# A nanobody interface on acyl carrier protein

The binder covers a largely helical face of a gammaproteobacterial acyl carrier protein, where exposed hydrophobic side chains lie between acidic residues and lysine-bearing loops. The structures and outcomes described here are model-based predictions, and none has been tested experimentally.

Target sequence: MERQQIFNEIKSAMVTLFEVPESAITHEARLFEDLELDSIDAIDLIVHVQKVIKKKVNPEDFKSVRTIGDIEEVIYRLVNNK

Starting nanobody (VHH): QVQLVESGGGSVQAGGSLRLSCAASGNTSSVWFYGWFRQAPGKEREGVAALANIFDEAYYADSVKGRFTVSLDNAKNTVYLQMNSLKPEDTALYYCAANTRVGSRPQFSTATYDYWGQGTQVTVSA

Modelled complex:
């Protein structure tokens, strides 16, 4: 999957799960400070993306994640580099 | 496979403190949440505290907020429950639990957690 495809899936999930306006969803948007999610919301997002990409994710891979772009990069690496 | 072993339970007078430990081993990198539960005689097992492993966010039952603190030592793979200002109603068998399954909610449901320790007894005297 390409980075833009991954970003679009993350954006779709944010809108569907949390009703976040699409305009707020940028690569630089911080999950907690800008988008006002909590840890449960962030994990639900990751779980949703895991279902779409059909790859098992581990919590360890996301420990340094803070922004939408960070999630995209972790997912991109998992899907393309193994 | 995650193994959990609790320790640190004991007897203490009301107003005292105890720190419980839960040593986690095995595939701990797959853990999304750690939880502490307790069960008093004749009562249902109830959630006390939970910790999101990847974002260090803690959740507490209303009855323990401000008195209990959950934390994780990543180097030791050990979860702690610091219990302050203990009351007789805190008397229970305390369990450590781990959630390795994806999409788990709610945080204080026993069904959310797939691995459990054997428990450690806490007794608080009036």
């Amino acid at each position: 999957m390409e980075r833009q495809q991954i970003f679009n899936e993350i954006k779709s999930a944010m809108v569907t799960l949390f009703e976040v306006p699409e305009s707020a969803i940028t690569h630089e948007a911080r999950l907690f400070e800008d988008l006002e999610l909590d840890s449960i919301d962030a994990i639900d997002l990751i779980v949703h993306v895991q279902k779409v990409i059909k790859k098992k994710v581990n919590p360890e891979d996301f420990k340094s994640v803070r922004t939408i772009g960070d999630i995209e990069e972790v997912i991109y690496r998992l899907v393309n580099n193994k | 496979q995650v193994q959990l072993v609790e320790s640190g339970g004991g007897s203490v007078q009301a107003g005292g403190s105890l720190r419980l430990s839960c040593a986690a081993s095995g595939n701990t990198s797959s853990v999304w949440f750690y939880g502490w539960f307790r069960q008093a005689p004749g009562k249902e097992r109830e959630g006390v505290a939970a910790l999101a492993n990847i974002f260090d966010e803690a959740y507490y039952a209303d009855s323990v907020k401000g008195r209990f603190t959950v934390s994780l030592d990543n180097a030791k793979n050990t979860v702690y429950l610091q219990m302050n200002s203990l009351k007789p109603e805190d008397t229970a068998l305390y369990y450590c639990a781990a959630n390795t399954r994806v999409g788990s909610r709610p945080q204080f449901s026993t069904a959310t957690y797939d691995y459990w320790g054997q428990g450690t007894q806490v007794t608080v005297s009036a």

Numbering runs sequentially along each chain and follows no antibody scheme. Mutations are always in the binder, and each trial is compared with the parent sequence, the best design up to that point.

## The CDR2 and CDR1 contacts

In trial 1, the Asn53Gly, Phe55Ala, Arg105Pro variant is predicted to lose affinity. It has no reliable pose, so any explanation rests on the parent. There, Asn53 only grazes the target, but Phe55 lies against target Phe32, Ser39, Ala42 and Ile43, and Arg105 forms a salt bridge with target Asp44. Alanine cannot fill that space, and proline has no charge.

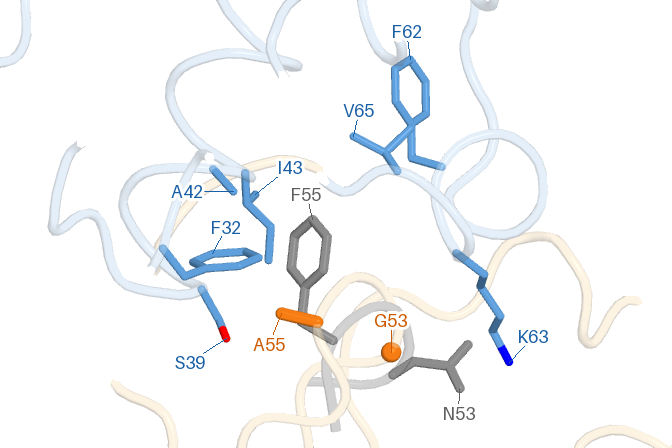
Phe55Ala and Asn53Gly near target Phe32, Ser39, Ile43 and Lys63, with old side chains gray, new ones orange and target residues blue. Each close-up shows one of several predicted models, with close polar atoms joined by dashes; the text goes by what most predictions agree on, which may be fewer bonds.

Trial 2, Ile54Arg with Phe55Tyr, is expected to bind far less tightly than the parent. The model cannot place this variant with confidence. Ile54 normally touches target Ile43, Pro59 and Lys63, so arginine may bring an unwelcome charge to a greasy spot beside a lysine.

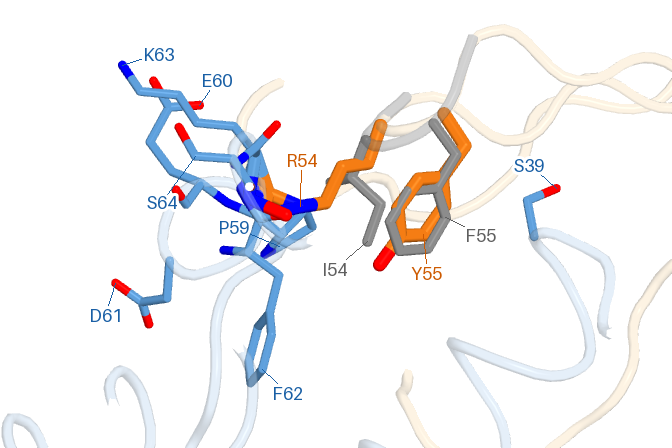
Phe55Tyr and Ile54Arg near target Ser39, Pro59, Phe62 and Lys63.

With Trp32Phe and Glu57His in trial 3, predicted engagement wanes. Again the pose is uncertain. The smaller ring may cover less of Trp32's footprint on target Ile43, Ile46 and Val57 to Pro59, and histidine may not reproduce Glu57's hydrogen bonds to target Ser39.

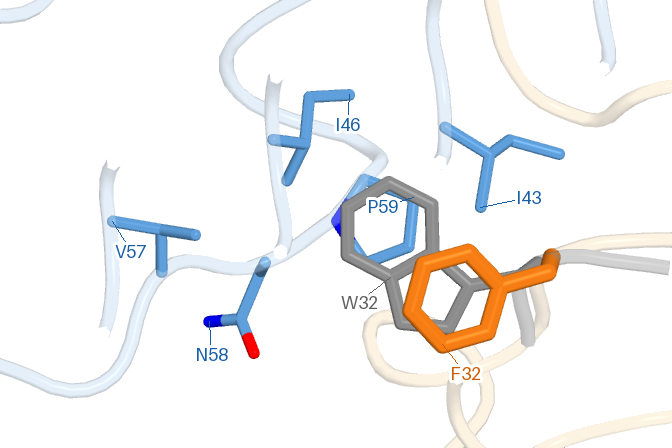
Trp32Phe beside target Ile43, Ile46, Val57, Asn58 and Pro59.

## The hydrophobic face

Trial 4 combines Ile54Val, Val102Leu and Gln107Ile, and the variant is predicted to gain affinity. Val54 keeps target Pro59 and trades Ile43 and Lys63 for Phe62. In CDR3, the longer Leu102 reaches target Ile46 as well as Val47, while Ile107 offers target Ile40 a nonpolar partner. Better hydrophobic matching is a plausible cause, and all three mutations enter the parent.

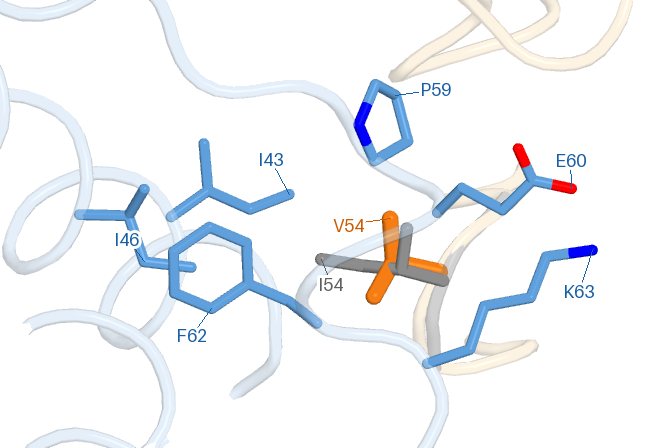
Ile54Val among target Ile43, Pro59, Phe62 and Lys63.

The Val54Gln, Glu57Asn variant of trial 5 binds much less tightly in the prediction. No dependable pose emerges. Asparagine removes a like charge near target Asp38, but it may be too short for Glu57's bonds to Ser39, and glutamine puts a polar group where valine meets target Pro59 and Phe62.

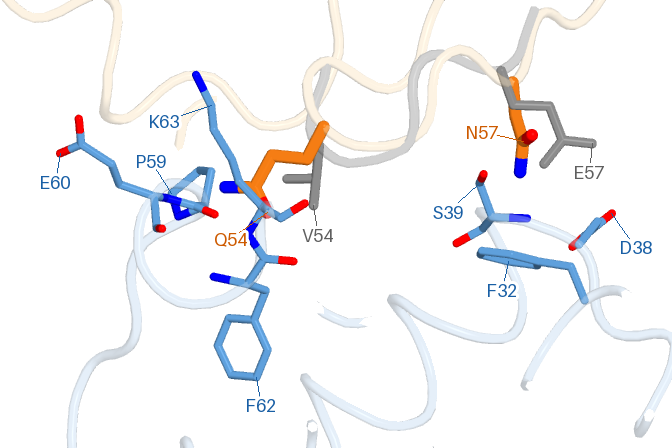
Glu57Asn and Val54Gln, laid onto the earlier design's pose, near target Asp38, Ser39, Pro59 and Phe62.

Modelled engagement weakens in trial 6 with Ser30Ile, Val54Asn and Ile107Val. Ile30 only brushes the target, and Val107 still meets target Ile40. Asn54 gains a hydrogen bond to the backbone of target Pro59 but loses Phe62, which may be a poor exchange.

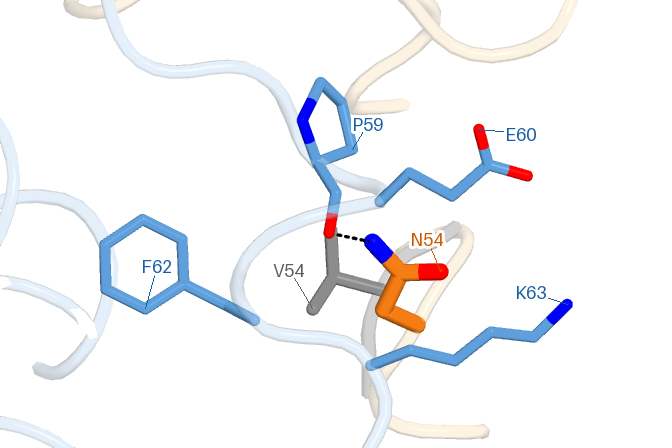
Val54Asn beside target Pro59 and Phe62.

In trial 7, Ser30Asp, Phe55Asn and Leu102Met are expected to cost a great deal of affinity. The variant cannot be confidently positioned. Ser30 has little contact to lose and methionine remains hydrophobic, so suspicion falls on swapping the Phe55 ring for a small amide.

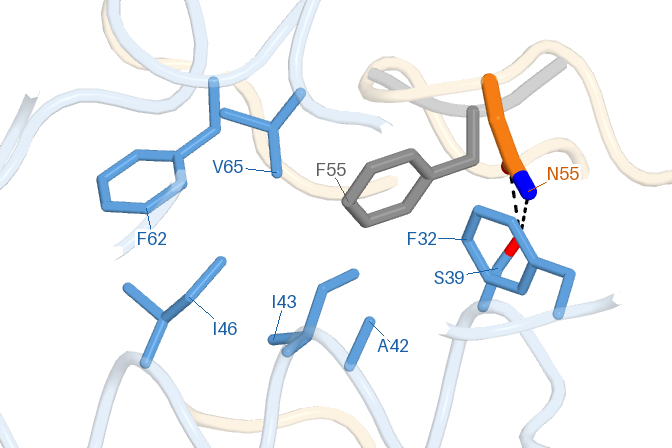
Phe55Asn near target Phe32, Ser39, Ala42 and Ile43.

Trial 8, Phe55Tyr with Ile107Tyr, gives weaker predicted binding. Tyr55 hydrogen-bonds to the backbone of target Phe62 and Val65 and touches Arg66, but leaves Ile43. Tyr107 stays on target Ile40, while binder Tyr59 loses its bond to the target Ser39 backbone. The new polar contacts apparently do not pay for the rearrangement.

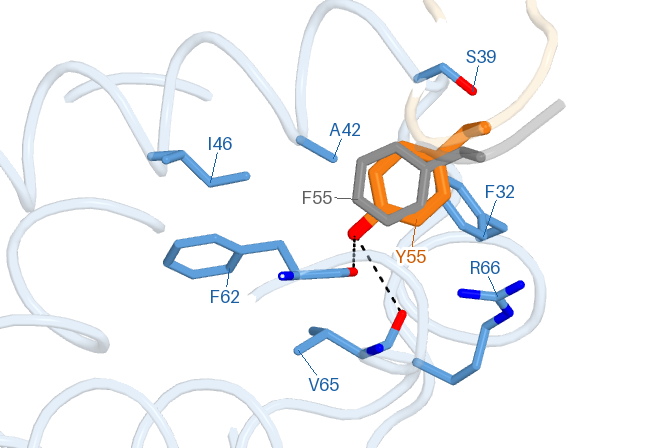
Phe55Tyr among target Phe32, Ser39, Phe62, Val65 and Arg66.

## From target Ser39 across to Lys56

With Ala52Val and Arg101Glu in trial 9, computed engagement intensifies greatly. Ala52 scarcely reaches target Ser39, whereas valine rests on both Ser39 and Ile43. Arg101 has no steady partner, but glutamate forms a salt bridge with target Lys56. Binder Leu102 also picks up target Ile43 and a backbone hydrogen bond to Gln50. Filling a gap and matching a charge may both help, and both mutations are carried forward.

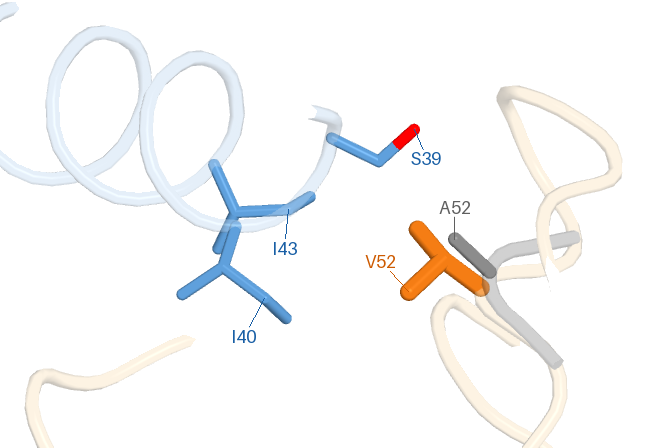
Ala52Val beside target Ser39, Ile40 and Ile43.

The Ser30Arg, Val54Phe, Tyr59Trp variant of trial 10 is predicted to lose much affinity. Arg30 hydrogen-bonds to target Asn58 but sits near the like-charged Lys56. Phe54, perhaps too bulky, loses target Pro59 and Phe62 and keeps only Lys63. Trp59 still bonds to target Ser39 but lacks tyrosine's bonds to the Ser39 and Ile40 backbone.

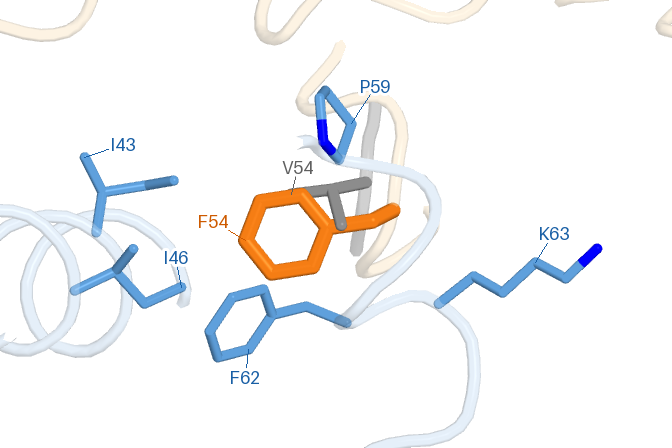
Val54Phe near target Pro59, Phe62 and Lys63.

Trial 11 restores two starting residues through Val54Ile and Leu102Val, and is modelled as binding less tightly. Ile54 exchanges target Phe62 for Ile43, and Val102 keeps Val47 but loses Ile43, Ile46 and Gln50. This supports the Val54 and Leu102 pair without separating their contributions.

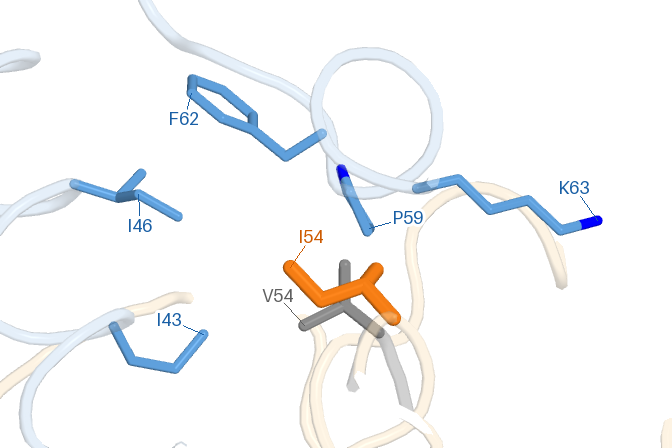
Val54Ile among target Ile43, Pro59, Phe62 and Lys63.

Predicted engagement falls sharply in trial 12 with Val52Ala, Glu101Gln and Leu102Val. Ala52 withdraws from target Ile43, neutral Gln101 cannot keep the salt bridge to Lys56, and Val102 again holds only Val47. A new contact between binder Phe33 and target Ile40 evidently does not compensate.

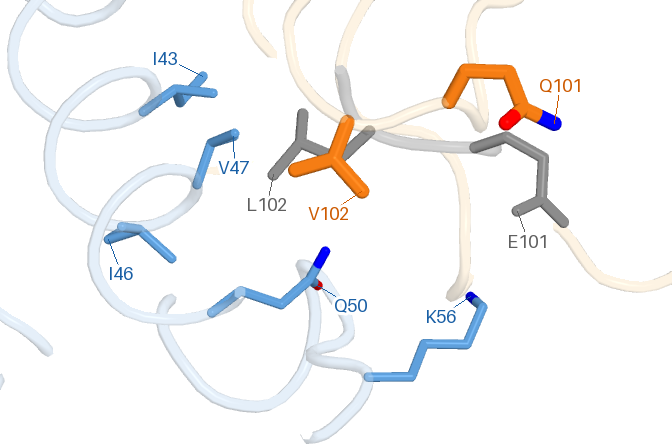
Leu102Val and Glu101Gln near target Ile43, Ile46, Val47, Gln50 and Lys56.

## The margins of the interface

In trial 13, the Ser30Leu, Phe33Gln variant is expected to gain affinity. Leu30 settles against target Asn58, where serine only skims Pro59, and Gln33 largely lets go of target Ile43. Binder Thr100 gains a backbone hydrogen bond to target Lys56, while Glu101 now lies against that lysine without a salt bridge. Binder Trp32 loses target Ile43, and Leu102 loses its bond to Gln50. These mixed changes do not clearly explain the result. Both mutations join the parent.

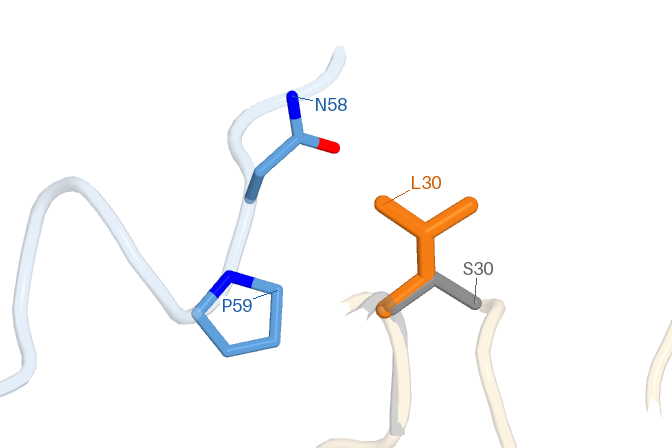
Ser30Leu beside target Asn58 and Pro59.

Trial 14, Leu30Asp with Tyr59Phe, is predicted to bind about as tightly as the parent, which is retained. Asp30 gives up target Asn58. Phe59 loses the hydroxyl's backbone bonds but still covers target Ser39 and Ile40 and adds Asp38, suggesting that the ring matters more than its hydroxyl.

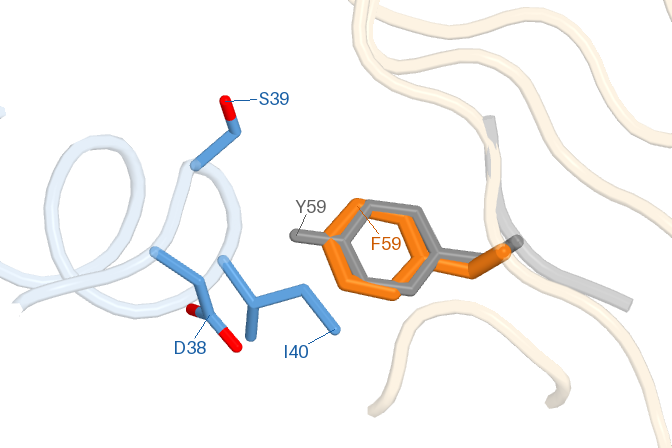
Tyr59Phe beside target Asp38, Ser39 and Ile40.

With Val54Tyr, Gly103Phe and Ile107Phe in trial 15, modelled engagement drops steeply. Tyr54 loses target Phe62, Phe103 reaches Ile40 and Ile43, and Phe107 stays on Ile40. Binder Val52, Phe55 and Glu57 all shed contacts, as though the added rings prop the interface apart.

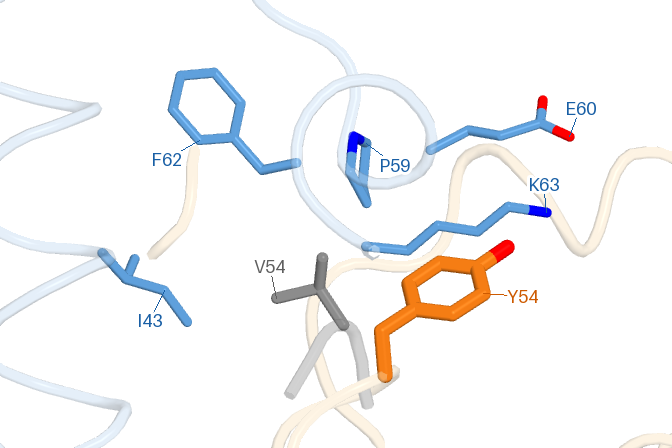
Val54Tyr near target Pro59, Phe62 and Lys63.

The Asn53Ala, Gly103Thr variant of trial 16 is predicted to gain affinity. Position 53 has no steady contact before or after, and Thr103 only grazes target Ile43 and Val47. The effect may be indirect, through loop shape: binder Ser104 now hydrogen-bonds to target Asp44 and Trp32 trades Phe62 for Ile43, although Thr100 and Glu101 release target Lys56. The parent takes both mutations.

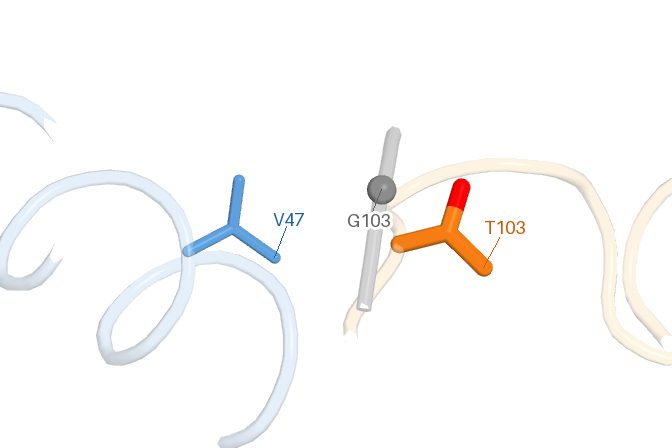
Gly103Thr beside target Val47.

## The aromatic contacts

Trial 17, Trp32Leu with Glu57Ser, is expected to bind far less tightly. Of tryptophan's broad footprint, leucine keeps only target Pro59. Ser57 still hydrogen-bonds to target Ser39 but loses the backbone bond and the packing there. Both replacements seem too small for their sites.

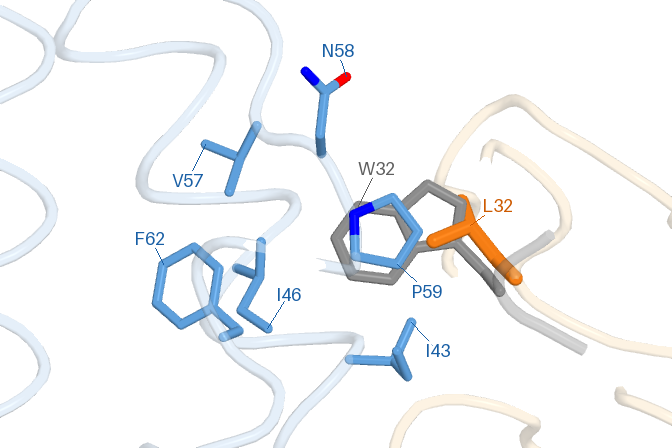
Trp32Leu near target Ile43, Ile46, Val57, Asn58 and Pro59.

Computed engagement wanes markedly in trial 18 with Leu30Pro, Phe55Arg and Thr100Ser. Pro30 makes only glancing contacts, while Ser100 gains a backbone bond to target Lys56. Arg55 keeps target Phe32 but abandons Ser39, Ala42 and Ile46, as might be expected of a charged group in a mostly nonpolar site. Binder Val54 and Tyr59 also lose contacts.

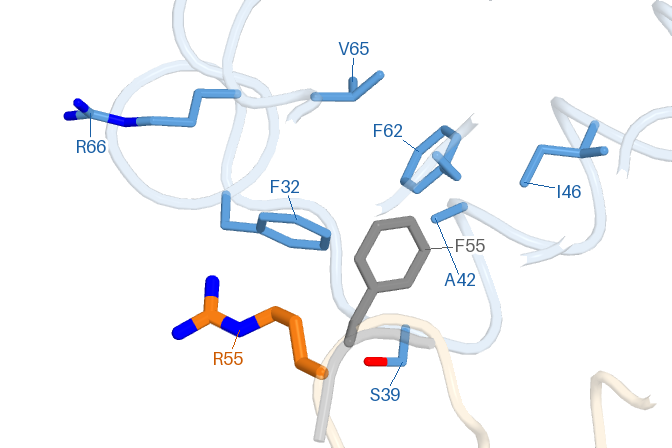
Phe55Arg near target Phe32, Ser39, Ala42 and Ile46.

In trial 19, Val52Leu with Phe55Leu is predicted to cause a large loss of affinity. Leu52 keeps target Ile43 but leaves Ser39. Leu55 exchanges target Ala42 and Ile46 for Phe62, and binder Glu57 loses part of its hold on Ser39. Both mutations preserve hydrophobicity, so shape appears to matter too.

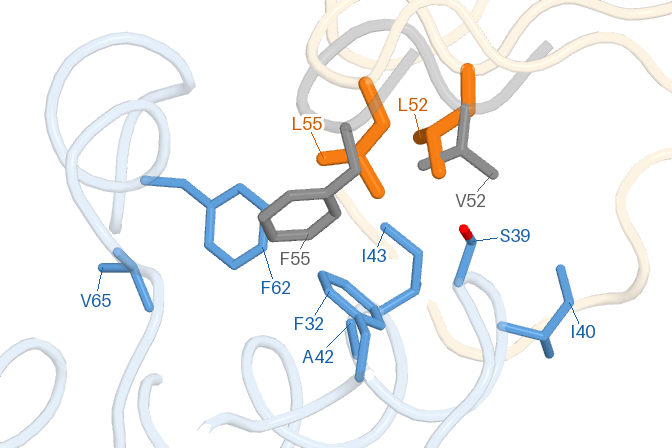
Phe55Leu and Val52Leu among target Phe32, Ser39, Ala42, Ile43 and Phe62.

## The resulting complex

The best design overall comes from trial 16. It has a confidently modelled interface and is predicted to bind far more tightly than the start. It carries Ser30Leu, Phe33Gln, Ala52Val, Asn53Ala, Ile54Val, Arg101Glu, Val102Leu, Gly103Thr and Gln107Ile.

Final sequence: QVQLVESGGGSVQAGGSLRLSCAASGNTSLVWQYGWFRQAPGKEREGVAALVAVFDEAYYADSVKGRFTVSLDNAKNTVYLQMNSLKPEDTALYYCAANTELTSRPIFSTATYDYWGQGTQVTVSA

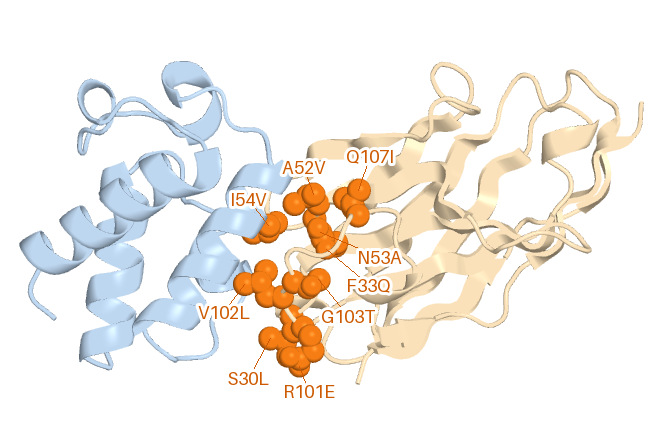
The whole final complex, with the target pale blue, the binder pale orange and side chains that differ from the start as orange spheres.

## What the target wants from a binder

The predictions favor close-fitting nonpolar cover over target Ile40, Ile43, Ile46, Val47 and Pro59, though every trial changes several residues and individual roles remain inferences. Binder Trp32 supplies a broad ring from target Ile43 to Pro59, and Phe55 an unsubstituted ring against Phe32 and Ala42. Every variant replacing either fares worse. Compact valines suit binder positions 52 and 54, Leu102 spans target Ile43, Ile46 and Val47, and Ile107 covers Ile40.

Around target Ser39, the predictions favor the reach and hydrogen bonding of binder Glu57, with tyrosine or phenylalanine at position 59. Binder Ser104 provides a polar partner for target Asp44. Glu101 may suit the neighborhood of target Lys56, but its salt bridge does not persist, and binder position 30 appears comparatively tolerant.

The changes to avoid are bulky or polar side chains at binder position 54, smaller ones at 32, 55 and 57, charge in the hydrophobic center, and additional rings crowded into CDR3. In these models, a new hydrogen bond rarely makes up for lost hydrophobic fit.